The target is a bacterial glyoxalase family protein.

Target sequence: MKRPNPTTGLRHVALNVQDLVAAEHFYVELMGMSVEWRPDEQNVYLTSGNDNLALHVVTGEEAGVPALDHIGFFLDREDDVDDWFEFLKHHGVKMKTQPRKHRDGAKSFYCYDPSGVTVQIICHPPLVGH

Starting binder sequence: NRPLTALTEEELDLLMILAGVMGMSEANQIKVAANRWQDGELTPKQRRAAAARMRRDAAILRAEQARDGDDPEVTRVIAFLERLAEKILQ

Structure prediction before any mutation:
């Protein structure tokens, strides 16, 4: 089976954080990222222009919730999500989810890399303002 | 007495539906909270926080279904979240 249309790159990282204010200070004020989307008080999505860093607040003493939740590769077309799912499955990659539409309109699935890192393959709506 | 059982295969499948709809971090936080609760590792404050998260997620999904129509798989996720929140608070 041939590799599908290329991803546009590793452009998404999702982090589980205990202190959202401190994390936003680091990424926005110190690292210079901008807030792209704030759906609620527990979640914020940051960008430097062509990437997406998600900060998700974890509750309590979450020693069992790792700081890195997942990484993600972007695709330009929704149909390519299904093609990548079948390609990776054909090569014996362990699938974590089926392709499905997220409530924000993105289509994606999650799988595992050989080390157990959760990897998302995602077609996300274009960033506002190019 | 028998220890509390882990999440069933059906319940794990429902968490993966939640991950697809609301995000993997949300599903992972609920899974970790449920597993720690079953092992007796949560304080009362942590149990209340976990239940509040589950109920908030269920409420978000209910509102979206009221707006956009029901998806049977999401309906099952909502029921699961509400039952789990109730169990954790007992």
């Amino acid at each position: 089976m041939k590799r599908p249309n290329p991803t546009t790159g590793l452009r998404h990282v999702a982090l589980n954080v205990q202190d959202l204010v401190a994390a936003e200070h680091f990424y926005v004020e110190l690292m210079g990222m901008s807030v792209e989307w704030r759906p609620d008080e527990q979640n914020v999505y940051l960008t430097s222009g062509n990437d997406n860093l998600a900060l998700h607040v974890v509750t309590g003493e979450e020693a069992g919730v790792p700081a890195l939740d997942h990484i993600g590769f972007f695709l330009d077309r929704e149909d390519d999500v299904d093609d990548w799912f079948e390609f990776l499955k054909h090569h014996g990659v362990k699938m974590k989810t089926q392709p499905r539409k997220h409530r924000d309109g993105a289509k994606s699935f999650y799988c595992y890399d050989p080390s157990g890192v959760t990897v998302q393959i995602i077609c996300h709506p274009p960033l506002v303002g190019h | 007495n028998r220890p509390l059982t882990a999440l069933t295969e059906e319940e794990l499948d429902l968490l993966m539906i939640l991950a697809g709809v609301m995000g993997m971090s949300e599903a992972n936080q609920i899974k970790v909270a449920a597993n720690r609760w079953q092992d007796g590792e949560l304080t009362p404050k942590q149990r209340r926080a976990a239940a509040a998260r589950m109920r908030r997620d269920a409420a978000i999904l209910r509102a979206e279904q009221a707006r956009d129509g029901d998806d049977p798989e999401v309906t099952r996720v909502i029921a699961f979240l509400e039952r789990l929140a109730e169990k954790i608070l007992q």

All structures and binding effects described here come from computation, not from experiment.

## Variant 1: V32A + E64Y

With V32A + E64Y, the binder is predicted to bind more tightly. In helix 2, V32 rests against target G64 and V65, whereas the smaller alanine only grazes V65. In helix 3, E64 gives up its salt bridge to target R103, and the tyrosine finds no lasting partner. Elsewhere, binder M24 gains a backbone hydrogen bond to target Y110. Both substituted positions lose contact, so the local changes do not explain the gain, and neither can be credited alone. This variant becomes the working design.

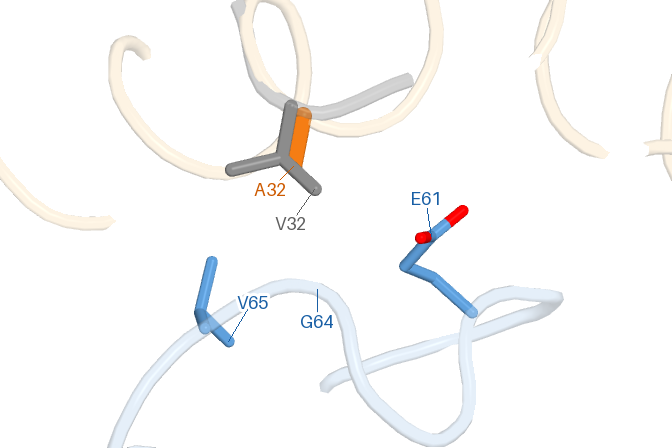
V32A beside target E61, G64 and V65, with the old side chain in gray, the new one in orange and target residues in blue. Each close-up shows one of several predicted models, with close polar atoms joined by dashes; the text follows the consensus of the predictions, so the two can differ.

## Variant 2: K31R + Y64D

The predicted effect of K31R + Y64D is positive. Position 31, in helix 2, makes no steady contact with the target as either lysine or arginine. Aspartate at position 64 restores a negative charge and the salt bridge to target R103. That pairing is the likelier source of the gain, although the two substitutions are not tested separately. Both are carried into the working design.

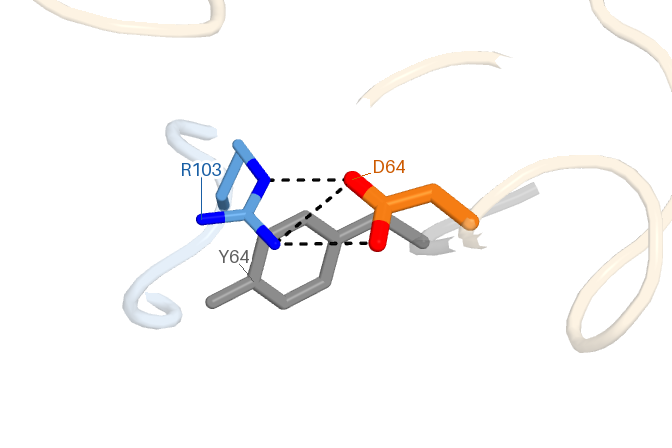
Y64D and target R103.

## Variant 3: M16D

M16D leaves predicted binding essentially unchanged. The methionine, in helix 1, lies against target K96 and T97. Aspartate keeps the contact with K96 and adds a salt bridge to it, but no longer reaches T97. The new charge pair may roughly compensate for the lost nonpolar contact. The working design keeps M16.

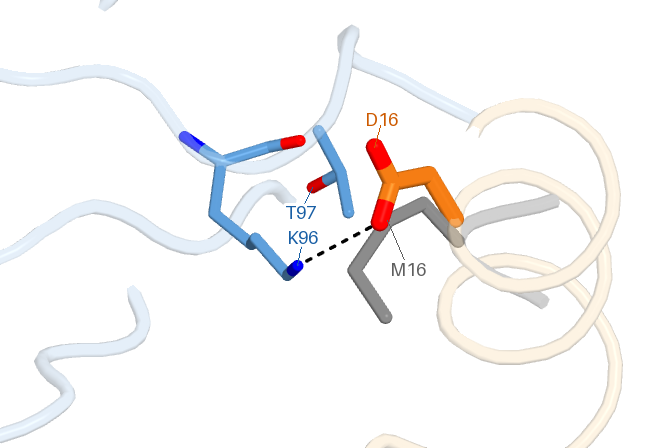
M16D next to target K96 and T97.

## Variant 4: S25L + R53N

The S25L + R53N variant is predicted to bind far more weakly. In the working design, S25 in helix 2 hydrogen-bonds to target N16, sits against H56 and bonds through its backbone to D69. R53 in helix 3 hydrogen-bonds to target Q42, T59 and the backbone of V57. The variant has no reliably modelled binding position, so its contacts cannot be read. Leucine lacks serine's hydroxyl and asparagine lacks arginine's reach, and either loss could be responsible. Neither substitution is kept.

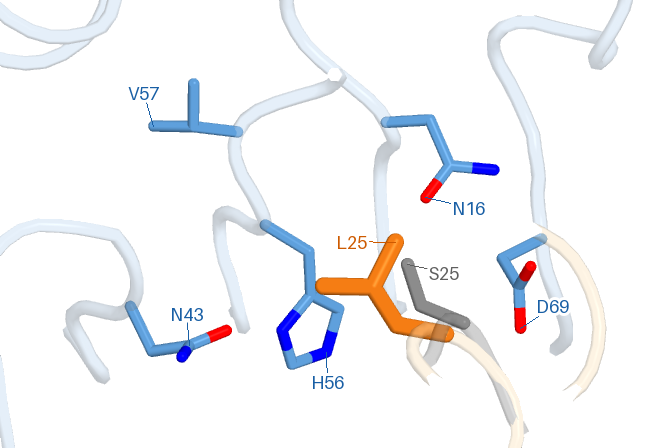
S25L, with the variant laid onto the earlier design's pose, near target N16, N43, H56, V57 and D69.

## Variant 5: A19R

For A19R, the predicted effect is strongly negative. The alanine, in helix 1, makes only light contact with target T97 and Y110. With arginine in its place, the binder cannot be placed on the target with any certainty. A plausible reading is that there is too little room here for a long, charged side chain, so that a residue with few contacts can still matter through its small size. A19 stays.

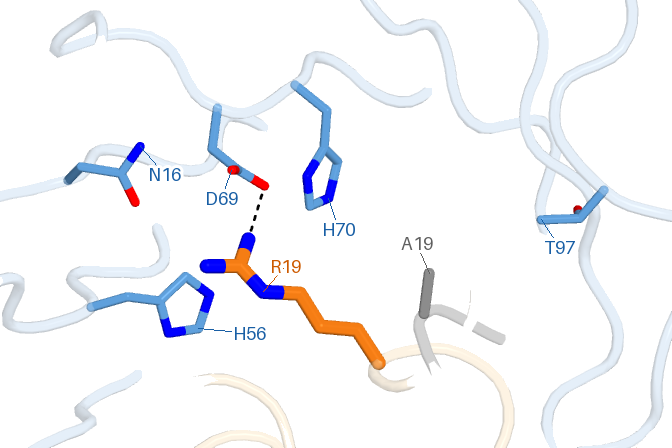
A19R among target N16, H56, D69, H70 and T97.

## Variant 6: S25R + N28R

S25R + N28R is predicted to bind much worse. Both positions are in helix 2, where S25 touches target N16, H56 and D69, and N28 hydrogen-bonds to D69. The arginines find many partners. R25 hydrogen-bonds to target Q42 and N43 and lies along N43 and H56, while R28 bonds to N16, forms salt bridges with E62 and D69, and touches V65.

Binder Q29, however, loses its hold on target V57, V58 and T59 and meets E62 instead, and binder R36 gains contact with E61. The long side chains seem to push the helix out of its original seat, at a cost their new bonds do not repay. The working design is unchanged.

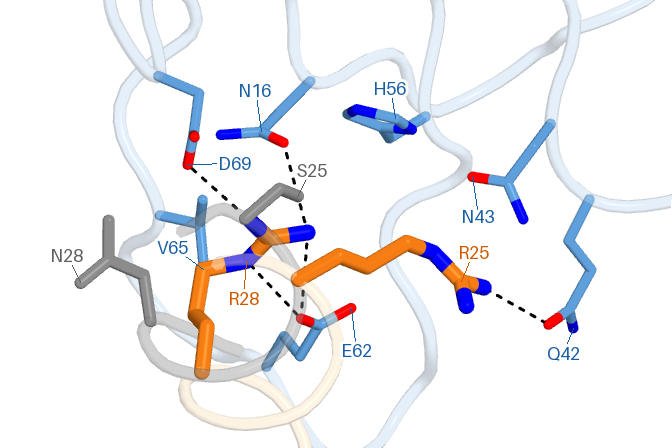
S25R + N28R with target N16, Q42, N43, H56, E62, V65 and D69.

## Variant 7: Q46L + D64Y

Combining Q46L + D64Y gives a variant predicted to bind more weakly. In helix 3, Q46 only brushes target E61, and leucine is similarly peripheral, grazing G60 and E61. Tyrosine at position 64 leans on target R103 but cannot replace the salt bridge. This agrees with variant 2 in suggesting that aspartate suits the position better than tyrosine, though a nonpolar leucine beside acidic E61 may also contribute. Both substitutions are dropped.

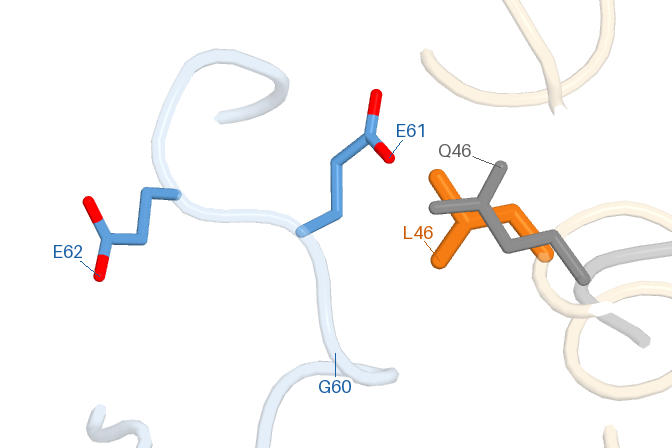
Q46L near target G60, E61 and E62.

## Variant 8: M24Y

Predicted binding is far weaker with M24Y. The methionine, in helix 2, nestles against target K96 and Y110, and the tyrosine variant yields no trustworthy model of the complex. Methionine is flexible and can adapt to the surface it meets, whereas a broad, rigid ring may not fit the same space. The working design retains M24.

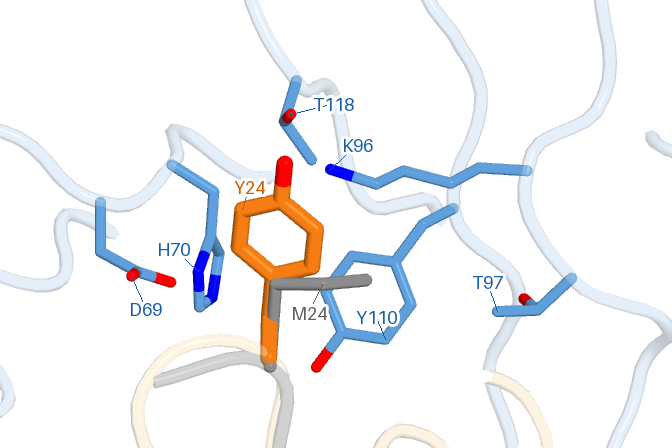
M24Y, overlaid on the earlier design's pose, with target D69, H70, K96, T97, Y110 and T118.

## Variant 9: A32G

A32G has a negative predicted effect. The alanine lightly touches target A63 and V65, and glycine makes no steady contact. Glycine also tends to destabilize a helix, which could loosen helix 2. Although the change from valine to alanine is part of the gain in variant 1, shrinking the side chain further does not help, and A32 remains.

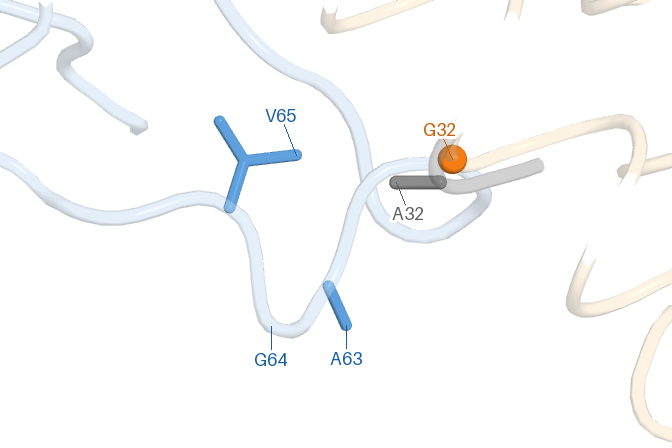
A32G beside target A63, G64 and V65.

## Variant 10: D64E + E73N

The binder carrying D64E + E73N is predicted to bind far worse. Glutamate at position 64 keeps the charge, yet here it touches target R103 without forming a salt bridge. In helix 4, the neutral N73 loses the salt bridge that E73 makes with target R100. The changes spread to helix 1, where binder V21 loses its contact with R100 and its backbone bond to R103, and M22 loses its backbone bond to target H102.

New contacts from binder G20, S25 and N28 to target H102, D69 and K96, respectively, do not make up for this. The two salt bridges may help hold this stretch of the target against helix 1. Glutamate does pair with R103 in the starting design, so D64E alone need not be the cause. Neither substitution is adopted.

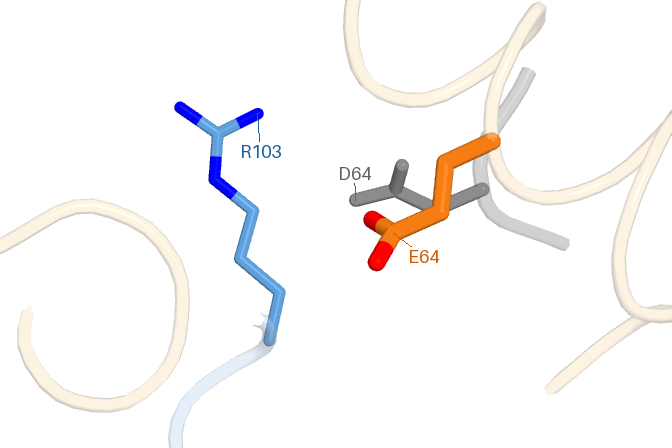
D64E and target R103.

## Variant 11: K45Y

The predicted effect of K45Y is neutral. Neither lysine nor tyrosine at this helix 3 position makes steady contact with the target, which probably explains why a large change in side-chain chemistry matters so little. The working design keeps K45.

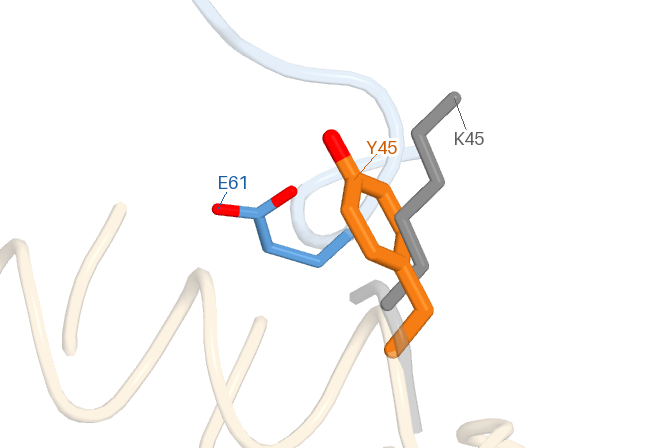
K45Y with target E61.

## Variant 12: A19Q + R53I

A19Q + R53I is predicted to bind much more weakly, and its position on the target is left uncertain. Glutamine adds bulk where A19 just reaches target T97 and Y110. Isoleucine cannot make the side-chain hydrogen bonds of R53 to target Q42, T59 and the V57 backbone. Crowding at position 19 would fit variant 5, and the loss of R53 would fit variant 4, so the effect cannot be assigned to one substitution. Both are discarded.

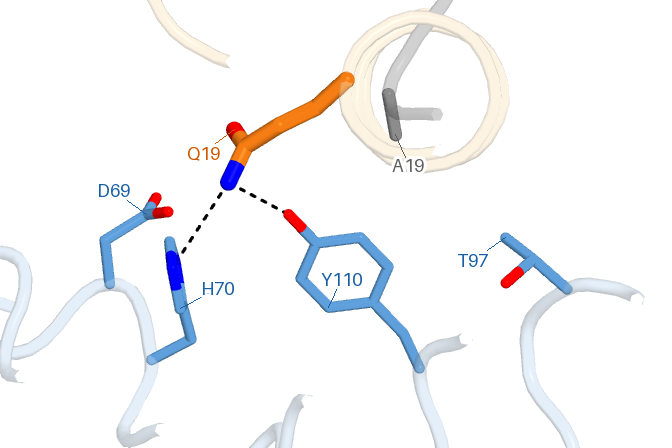
A19Q near target D69, H70, T97 and Y110.

## Variant 13: R36I + D64N

With R36I + D64N, the predicted effect is sharply negative. R36, in helix 2, lies against target E62, whereas isoleucine only skims E61, E62 and A63 and brings no positive charge to this acidic loop. Asparagine at position 64 is close to aspartate in size but uncharged, and the salt bridge to target R103 fades to a slight touch. Binder I60 also loses contact with R103. Charge complementarity is reduced at both sites, and either or both may account for the result. R36 and D64 stay.

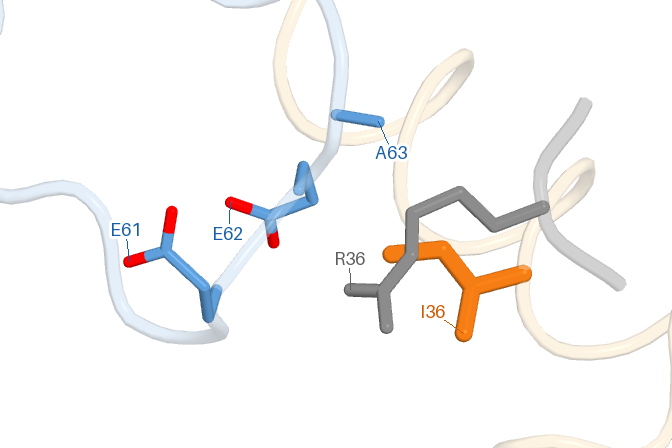
R36I alongside target E61, E62 and A63.

## Variant 14: Q29R

Q29R is predicted to bind better. The glutamine, in helix 2, touches target V58 and hydrogen-bonds to the backbones of V57 and T59. Arginine keeps the V57 bond and the V58 contact, gives up the T59 bond, and extends to H56 and E62. Binder A32 now meets target E62, and A33 and L42 meet E61, while R53 loses its bond to T59.

The longer, positive side chain appears to draw the acidic loop closer to the binder. Unlike the arginines in variant 6, it adds contacts while preserving the link from position 29 to V57 and V58. Q29R joins the working design.

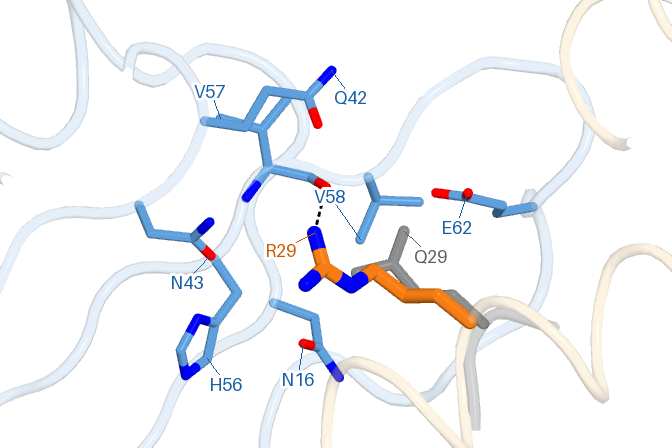
Q29R among target N16, Q42, N43, H56, V57, V58 and E62.

## Variant 15: M16A + I17R

For M16A + I17R, both in helix 1, predicted binding is much worse, and no dependable arrangement of the complex emerges. Alanine removes most of the side chain that covers target K96 and T97, without the compensating charge seen in variant 3. I17 makes slight contact with target R100, so arginine there could introduce repulsion between like charges. These possibilities cannot be separated, and neither substitution is kept.

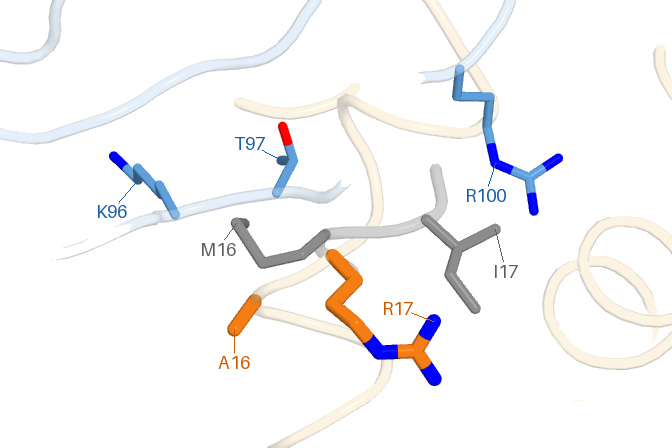
M16A + I17R, placed on the earlier design's pose, with target K96, T97 and R100.

## Variant 16: I17F + M24F

The I17F + M24F variant is predicted to bind far more weakly, with no well-defined placement on the target. In the working design, I17 grazes target R100, while M24 fits against K96, Y110 and T118 and makes a backbone hydrogen bond to Y110. Together with variant 8, this suggests that a ring at position 24 fits poorly even without tyrosine's hydroxyl, although the added bulk at position 17 may share the blame. The working design is unchanged.

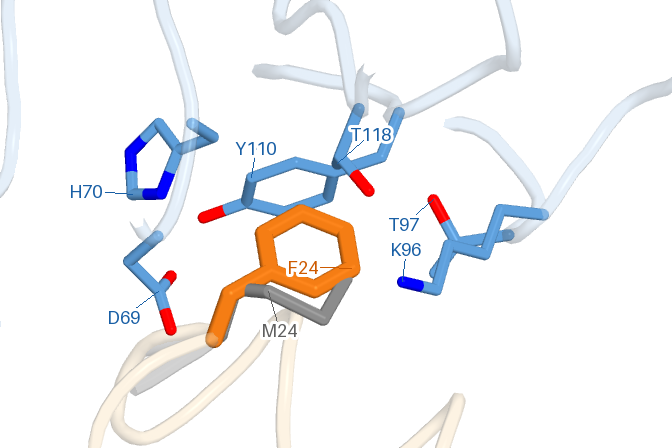
M24F, superimposed on the earlier design's pose, near target D69, H70, K96, T97, Y110 and T118.

## Final design and what the target favors

The best design is variant 14, which differs from the start by Q29R + K31R + V32A + E64D. It is predicted to bind far better than the starting binder, and its interface is modelled with confidence.

Final binder sequence: NRPLTALTEEELDLLMILAGVMGMSEANRIRAAANRWQDGELTPKQRRAAAARMRRDAAILRADQARDGDDPEVTRVIAFLERLAEKILQ

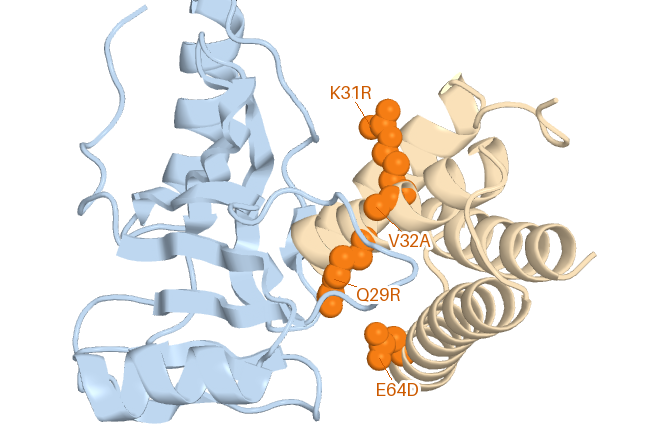
The whole final complex, with the target in pale blue, the binder in pale orange and side chains that differ from the start as orange spheres.

The predictions favor a close fit around helix 1 and the start of helix 2. That means a small alanine at binder position 19, a flexible methionine at 24 against target K96, Y110 and T118, and short polar residues at 25 and 28 for target N16 and D69. Binder V21 and M22 add backbone bonds to target R103 and H102. Position 16 accepts methionine or aspartate against target K96.

Around this center, the predictions favor complementary charges. Binder R29, R36 and R53 face the target's strand and acidic loop from H56 to A63, with alanine at 32 close by. Binder D64 pairs with target R103, and D71 and E73 pair with R100. Positions 31 and 45 make no steady contact and appear more permissive.

The changes to avoid are larger side chains at 19, 25 and 28, aromatic rings at 24, glycine at 32, stripping back 16 while making 17 positive, and loss of charge at 36, 53, 64 or 73. Only A19R, M24Y and A32G show a predicted penalty on their own, and the other cautions are inferred from paired substitutions.